Antibody variants against a BolA family transcriptional regulator

The target, a BolA family transcriptional regulator from Vitrella brassicaformis: MGPVYDAIERKLTEELSPTSLEIVDESAGHADHLGMQEEPHKFAGGETHFRIDVTSEMFEGLSRVKRHQLVYKILDEEIKNAIHAISINAQAPE

The starting antibody Fv, numbered sequentially along each chain: VH: QVQLVQSGAEVKKPGSSVKVSCKASGGTFNKQTISWVRQAPGQGLEWMGRINPKTDKANYAQKFQGRVTITADKSTSTAYMELSSLRSEDTAVYYCARKKENQPPYGAGFSYWGQGTLVTVSS VL: DIQMTQSPSSVSASVGDRVTITCRASQGIDKALAWYQQTPGKAPKLLIYAASSLESGVPSRFSGSGSGTDFTLTISSLQPEDFATYYCQQAYLIRFTFGPGTKVDIK

A model of the two together, with the target as the first chain:
């Protein structure tokens, strides 16, 4: 897993305490596999597209727009500096 | 009506641990989180952490990470806060607090508070 | 954790005065802010949630405003029971933070 993936996982876990979290690196190429060669912080055009499925109680009573705004705020640094495209599915627990 | 009743005052030595209880009644125990807030004499309020009794997930303020453990026992409708490696600056009143059940967590305040538990840490 | 500051740290006022207390967050928290009143020896009492929503049973002389990073609690006409310490608290994310408090003393 690359350093952008690790930052996303850490920050969402810390700030939302999710009951489920799935992060998929949808970037082209082999950037994620280079992490198994112990290049764990690989960025260089390799980690630019993500899909995130997150369930958190913090989303209860919030509109879809507001839920997305929370995730964007938490990941502000990664979105500004590395991520070109992000898709978010944010759910409240049942 | 939601009520939170805490365990009694304690006097502790430096280096020891304290475990304060908070029994909830008048509502549904596992439908809302329980938070712990402390206040040293003459000082402000500090949020320490919370427990979600339904999921057993706890989250802690950075300052207390590693020293505090918050748990819940659904069978007795009781939450616990344990603080370890006590120091004199841990002398404080410790409160448990809850939001209203029908209130979403975003932007919510604590409507219900326990009576407070004085913990004194002295040598 | 999101840092909260309050201004002033204390204020001296008379019954009937308008009192304004401010709170600032270290990052934007939208309207996810609560205000509490505390008298000595008692647990805090919730006044305002979601920046401007009045808690049930709280007198209408209390009002809250603000969004983003800057928030205000106003007491339109101070009453004798309002001499207390007031705390703001962000409720934006899982880990909450209180402000340091503002003491309202009798002049």

All structures here are predicted, and every binding outcome is computed from them rather than measured.

1. Is predicted binding impaired by replacing heavy-chain Asn59 with Ser? Result: Yes, it is impaired relative to the reference, the best design so far, which here is the starting antibody. Asn59, in CDR-H2, hydrogen-bonds to Ser17 in a target loop. Serine is also polar but only grazes that residue, so it is probably too short to keep the bond.

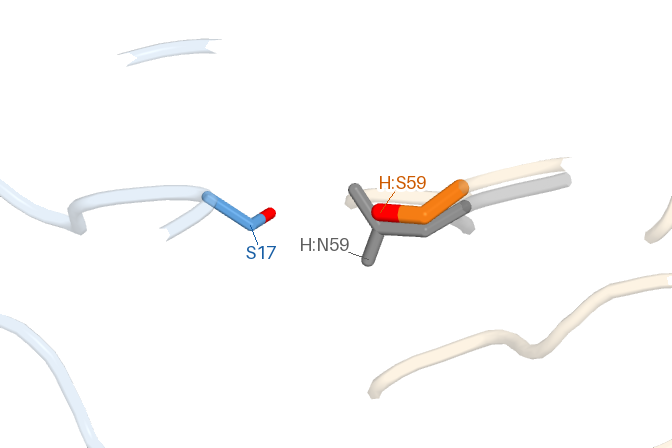
Heavy-chain Asn59 to Ser beside target Ser17, with the old side chain in gray, the new one in orange and target residues in blue. Only one of the repeated predictions is pictured each time, with dashes for its possible hydrogen bonds; the text counts only contacts that most of the models share.

2. Is predicted binding up, down or flat after light-chain Lys31 to Asp? Result: Flat. Neither side chain makes lasting contact with the target from this CDR-L1 position, which likely explains why even a charge reversal matters little. The reference keeps Lys31.

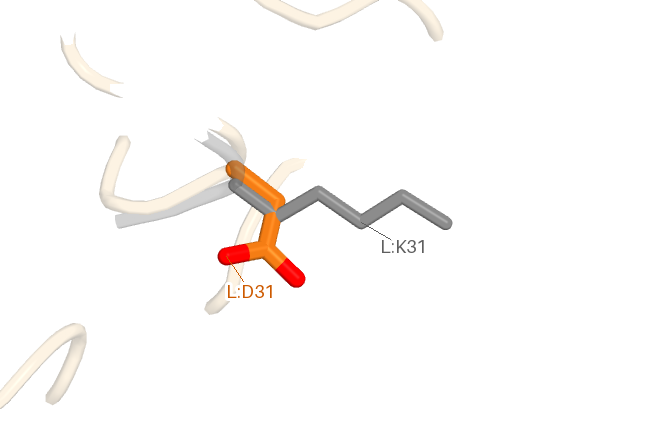
Light-chain Lys31 to Asp, with no target residue close enough to be drawn.

3. Would light-chain Asp30 to Asn make the binder better in the predictions? Result: Probably not; it looks far worse. Asp30, also in CDR-L1, forms a salt bridge with Lys66 on a target helix, and the Asn variant cannot be placed reliably on the target. Asparagine keeps the size but drops the charge, suggesting that the charge is what counts.

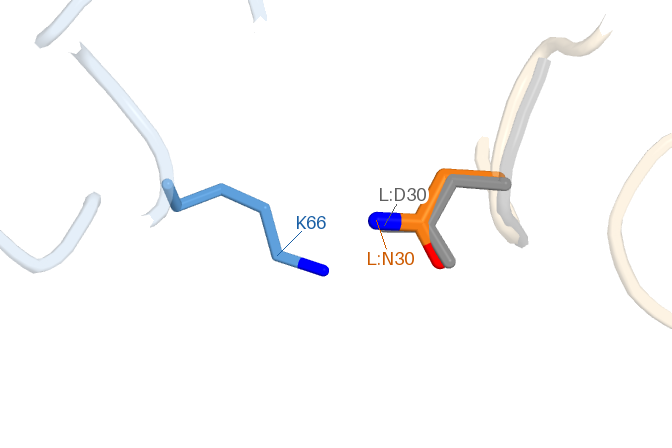
Light-chain Asp30 to Asn, overlaid on the reference pose near target Lys66.

4. Is modelled binding worse or better with light-chain Ile94 to Leu? Result: Worse. Ile94, in CDR-L3, lies against target Glu15, Leu16, Ser17 and Met58, and its backbone hydrogen-bonds to that of Glu15. Leucine retains only the packing with Glu15 and Met58. Heavy-chain Pro104 and Pro105 gain contacts, but heavy-chain Tyr106 leaves target Leu70 and light-chain Arg95 loses its bond to the target's Glu14 backbone. The two side chains are equally large, so shape seems to matter here.

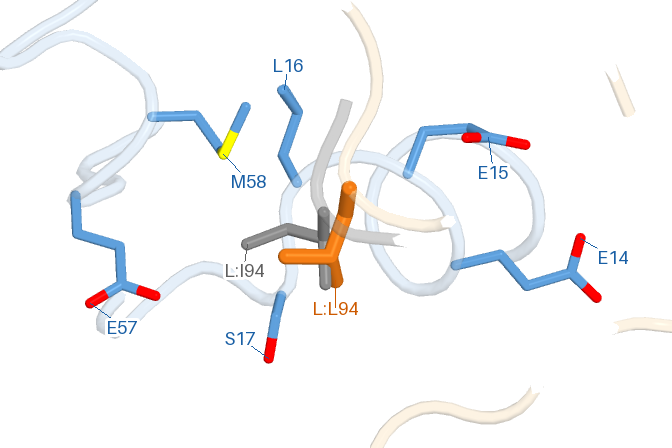
Light-chain Ile94 to Leu among target Glu15, Leu16, Ser17 and Met58.

5. How would heavy-chain Pro105 to Leu change the predicted interaction with the target? Result: It would strengthen it. Pro105, in CDR-H3, rests on target Met58 and Glu60. Leucine keeps Met58 and trades Glu60 for Glu57, which heavy-chain Asn52 now also packs against. Its longer nonpolar side chain may cover this patch better, outweighing the loss of heavy-chain Lys57's bond to the target's Pro18 backbone and of light-chain Ile94's contact with target Leu16. This variant becomes the reference.

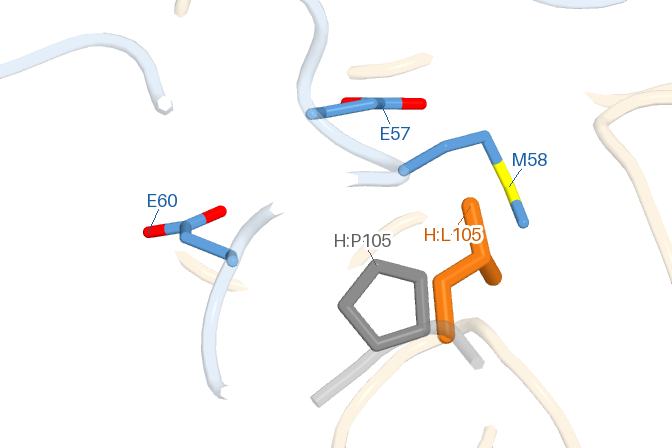
Heavy-chain Pro105 to Leu beside target Glu57, Met58 and Glu60.

6. In predicted binding, is the heavy-chain Tyr106 to Glu variant an improvement or a regression over the reference? Result: A large regression. In the current reference, this CDR-H3 tyrosine packs against target Met58, Leu62, Lys66 and Leu70 and hydrogen-bonds to Lys66. Glutamate holds none of these, and light-chain Asp30 shifts its salt bridge from target Lys66 to Lys73. New polar contacts elsewhere do not compensate. Despite the nearby lysine, this largely nonpolar surface appears to suit a ring better than a charge.

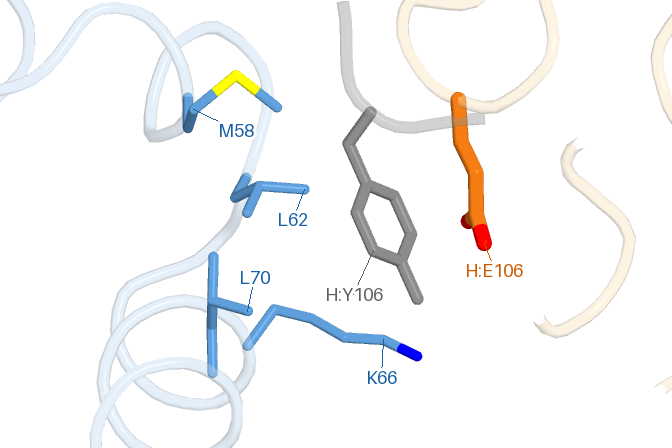
Heavy-chain Tyr106 to Glu among target Met58, Leu62, Lys66 and Leu70.

7. Is computed binding impaired by light-chain Leu93 to Gly? Result: Yes, severely. Leu93, in CDR-L3, sits against Glu15 and Ile74, both in target helices. With glycine, no dependable complex emerges. Removing the side chain presumably leaves a gap and may also loosen the loop.

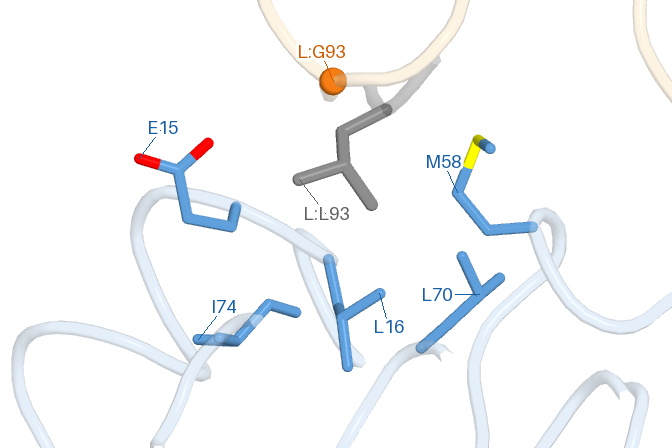
Light-chain Leu93 to Gly, overlaid on the reference pose near target Glu15 and Ile74.

8. Is predicted binding up, down or flat after heavy-chain Thr28 to Asn, heavy-chain Thr55 to Leu and light-chain Ile94 to Met together? Result: Flat. Heavy-chain position 28, in CDR-H1, stays out of contact. In CDR-H2, Thr55 only brushes target Thr19, whereas leucine reaches target Glu57 and Pro93. Light-chain Met94 keeps the backbone bond to target Glu15 and exchanges Glu57 for Leu16. Meanwhile, heavy-chain Asn59 and light-chain Arg95 lose their hydrogen bonds to the target. Gains and losses may cancel, and the reference is unchanged.

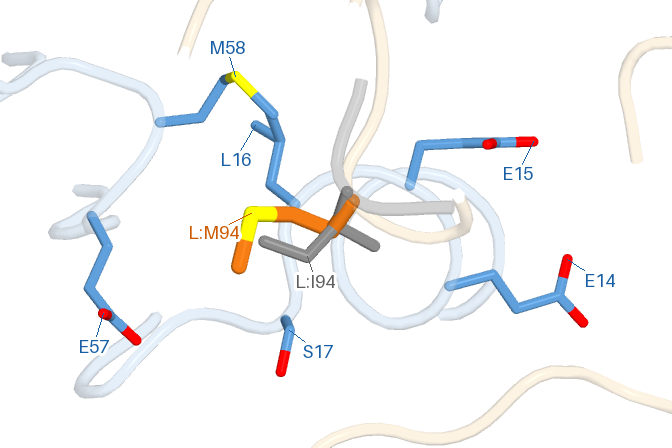
Light-chain Ile94 to Met among target Glu15, Leu16, Ser17, Glu57 and Met58.

9. Would light-chain Leu93 to Trp be expected to make the binder better? Result: Probably not; it looks much worse. Tryptophan still touches target Glu15 but loses Ile74, and heavy-chain Asn52 stops packing against target Glu57. New polar links, including one from heavy-chain Lys54 to target Glu60, do not rescue it. The double ring is probably too bulky to settle where leucine does.

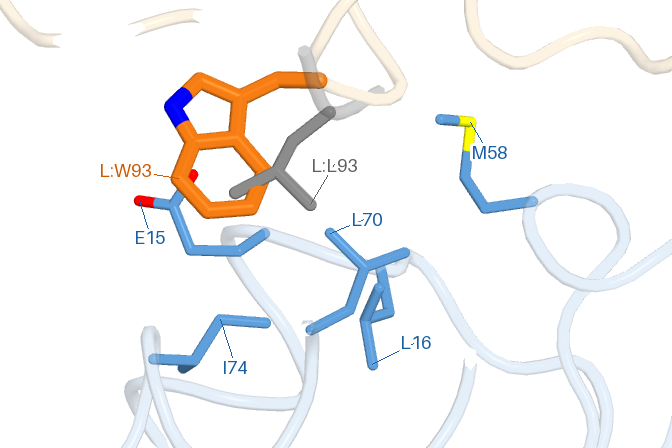
Light-chain Leu93 to Trp near target Glu15, Met58, Leu70 and Ile74.

10. Is predicted binding worse or better with light-chain Asp30 to Asn, now alongside heavy-chain Leu105? Result: Far worse, as before. The reference has the salt bridge to target Lys66, while the neutral variant again yields no trustworthy pose. The gain in CDR-H3 does not appear to make this charge dispensable.

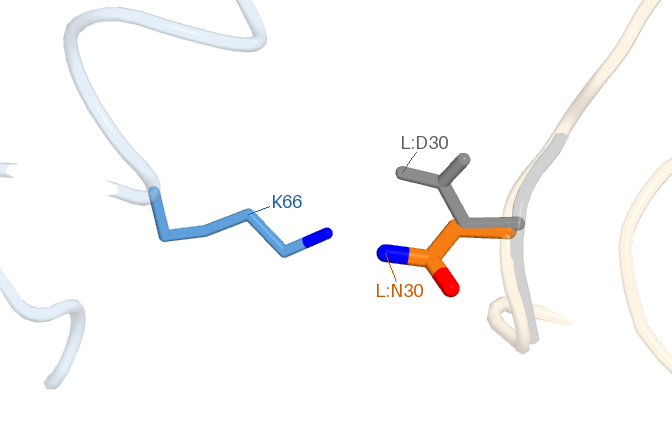
Light-chain Asp30 to Asn near target Lys66, overlaid on the reference pose.

11. How would light-chain Leu93 to Arg change the modelled interaction? Result: It would weaken it greatly. Arginine could in principle pair with target Glu15, but the variant finds no convincing placement. Leucine also covers target Ile74, and a long, charged side chain is likely a poor match for that nonpolar neighbor.

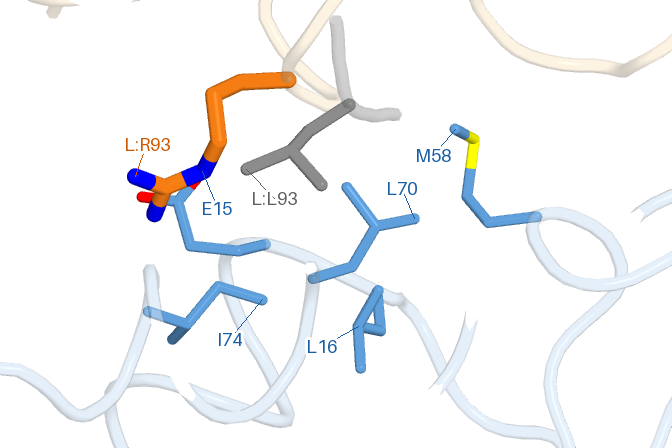
Light-chain Leu93 to Arg, overlaid on the reference pose near target Glu15, Leu70 and Ile74.

12. In predicted binding, is the variant combining heavy-chain Lys57 to Thr, heavy-chain Tyr106 to Arg and light-chain Tyr92 to His an improvement or a regression? Result: A large regression. In the reference, Lys57 of CDR-H2 lies against target Ser17 and Thr19, Tyr92 of CDR-L3 against target Leu70 and Lys73, and Tyr106 against the patch around target Leu62. The variant's position is too uncertain to read new contacts. Losing Tyr106 is a plausible cause, but the replacements cannot be separated.

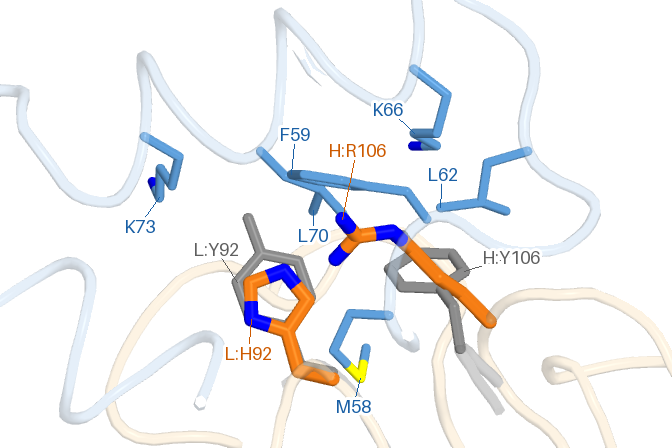
Heavy-chain Tyr106 to Arg and light-chain Tyr92 to His, overlaid on the reference pose near target Leu62, Lys66, Leu70 and Lys73.

13. Is predicted binding impaired by heavy-chain Tyr106 to Lys? Result: Yes, heavily, and no reliable pose remains. Lysine lacks the ring that covers target Met58, Leu62 and Leu70, and would bring a positive charge near target Lys66. Since glutamate also fares badly, losing the tyrosine probably matters more than the sign of the charge.

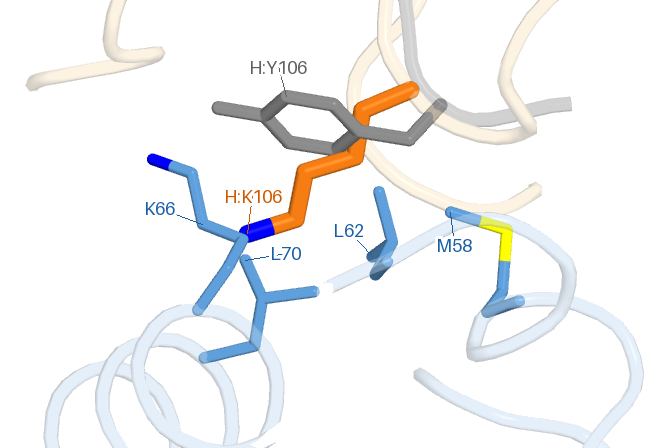
Heavy-chain Tyr106 to Lys, overlaid on the reference pose among target Met58, Leu62, Lys66 and Leu70.

14. Is computed binding up, down or flat after heavy-chain Thr55 to Leu alone? Result: Up. In place of threonine's glancing contact with target Thr19, leucine packs against target Glu57 and Pro93, with no changes noted elsewhere. The larger nonpolar side chain seems to extend the interface. Its benefit was presumably masked by one or both accompanying replacements in variant 8. This design, with heavy-chain Leu55 and Leu105, becomes the reference.

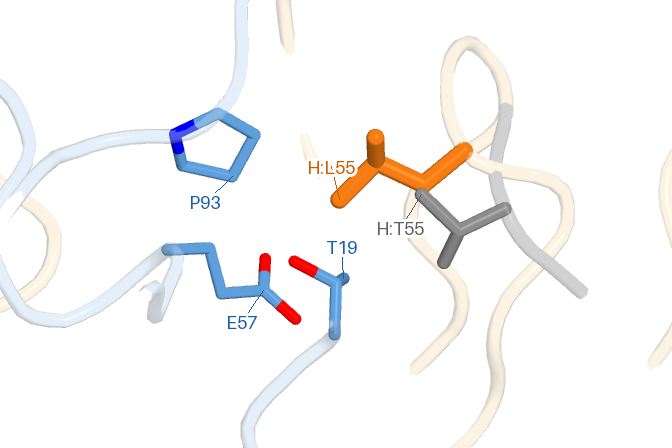
Heavy-chain Thr55 to Leu near target Thr19, Glu57 and Pro93.

15. Would heavy-chain Lys57 to Ile, heavy-chain Tyr106 to His and light-chain Ile94 to Val together make a better predicted binder? Result: Probably not; it looks far worse. The antibody adopts a different pose. Heavy-chain position 57 gives up its hydrogen bond to target Ser17 and merely skims Met58, Leu62 and Leu70, while heavy-chain His106 has no stable contact. Light-chain Val94 keeps only target Glu57 and Met58. With the whole interface shifted, no single replacement can be blamed.

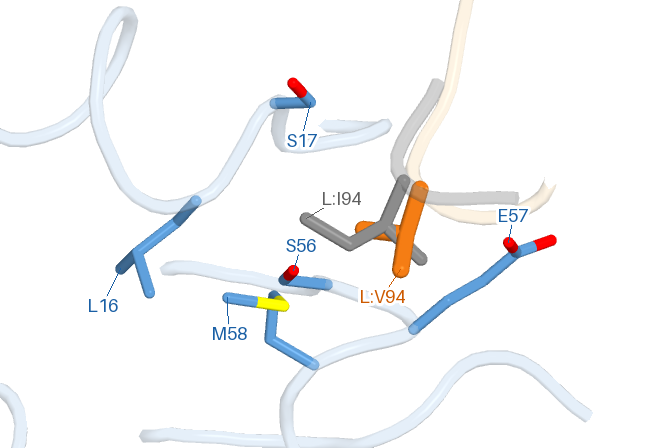
Light-chain Ile94 to Val, with the reference binder overlaid on the new pose near target Ser17, Glu57 and Met58.

16. Is predicted binding worse or better with heavy-chain Tyr106 to Leu, light-chain Gly28 to Asp and light-chain Tyr92 to Pro? Result: Much worse. Gly28, in CDR-L1, only grazes target Lys73 in the reference, but both tyrosines rest on target Leu70. The variant has no credible pose. Removing both rings may strip that helix of cover, and proline may distort CDR-L3, though neither effect is isolated.

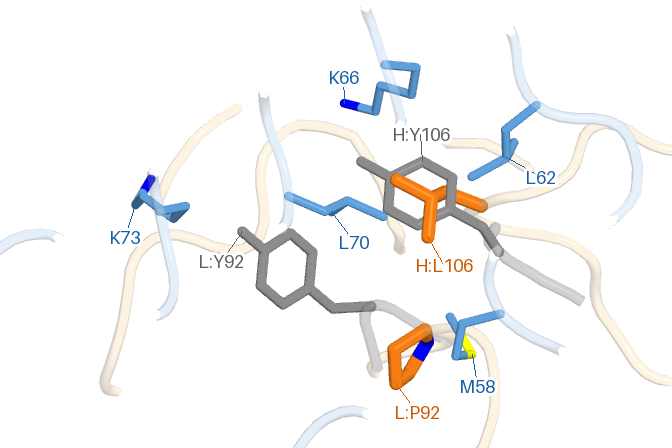
Heavy-chain Tyr106 to Leu and light-chain Tyr92 to Pro, overlaid on the reference pose near target Lys66, Leu70 and Lys73.

17. How would light-chain Leu93 to Phe change the predicted interaction? Result: It likely wouldn't change it. Phenylalanine keeps target Glu15 and Ile74 and adds Leu70, while heavy-chain Tyr106 loses its hydrogen bond to target Lys66, a trade that may balance out. Set beside glycine, arginine and tryptophan, this suggests a site for a nonpolar side chain of moderate size. The reference keeps Leu93.

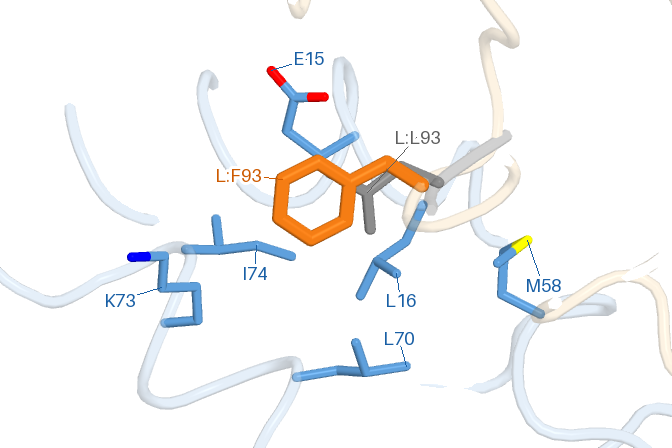
Light-chain Leu93 to Phe among target Glu15, Leu70 and Ile74.

18. In predicted binding, is the variant combining light-chain Lys31 to Asp, Ile94 to Met and Phe96 to Trp an improvement or a regression? Result: An improvement, and the new reference. Positions 31 and 96, the latter in CDR-L3, have no persistent target contact before or after. Met94 keeps target Leu16, Ser17, Glu57 and Met58 but loses Glu15, including the backbone bond. Neighboring light-chain Leu93 gains target Met58 and Leu70, so the loop may sit more snugly. Asp31 alone was neutral on the starting design and the other two are never tested alone, so the credit belongs to the set.

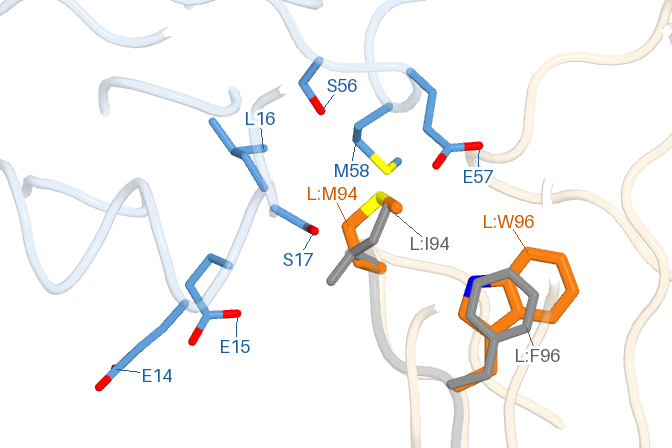
Light-chain Ile94 to Met and Phe96 to Trp, with target Glu15, Leu16, Ser17, Glu57 and Met58.

Variant 18 is the best design overall, carrying heavy-chain Leu55 and Leu105 with light-chain Asp31, Met94 and Trp96. Its interface is modelled with confidence, and it is predicted to bind far better than the starting antibody.

Its sequence: VH: QVQLVQSGAEVKKPGSSVKVSCKASGGTFNKQTISWVRQAPGQGLEWMGRINPKLDKANYAQKFQGRVTITADKSTSTAYMELSSLRSEDTAVYYCARKKENQPLYGAGFSYWGQGTLVTVSS VL: DIQMTQSPSSVSASVGDRVTITCRASQGIDDALAWYQQTPGKAPKLLIYAASSLESGVPSRFSGSGSGTDFTLTISSLQPEDFATYYCQQAYLMRWTFGPGTKVDIK

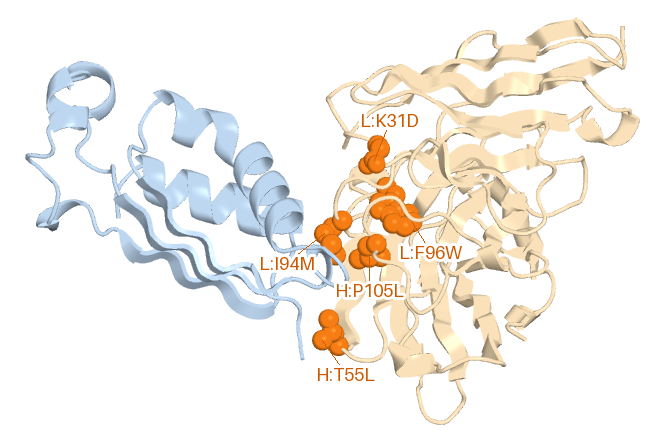
The whole final complex, with the target in pale blue, the binder in pale orange and side chains that differ from the start as orange spheres.

Against this target, the predictions favor nonpolar cover of Met58, Leu62, Leu70 and Ile74, bordered by well-placed polar contacts. They favor tyrosine at heavy-chain 106, leucine or phenylalanine at light-chain 93, and a negative charge at light-chain 30, facing target Lys66 and Lys73. Leucines at heavy-chain 55 and 105, flanking target Glu57, each improve predicted binding. Near target Ser17, the preference is for asparagine at heavy-chain 59 and isoleucine at light-chain 94, or methionine there alongside light-chain Asp31 and Trp96. Light-chain Tyr92 and heavy-chain Lys57 also stay in contact, though neither is tested alone.

The predictions argue against a charge of either sign at heavy-chain 106, neutralizing light-chain Asp30, and glycine, arginine or tryptophan at light-chain 93. Even conservative replacements, serine at heavy-chain 59 and leucine at light-chain 94, are disfavored, apparently because reach and shape matter as much as chemical class.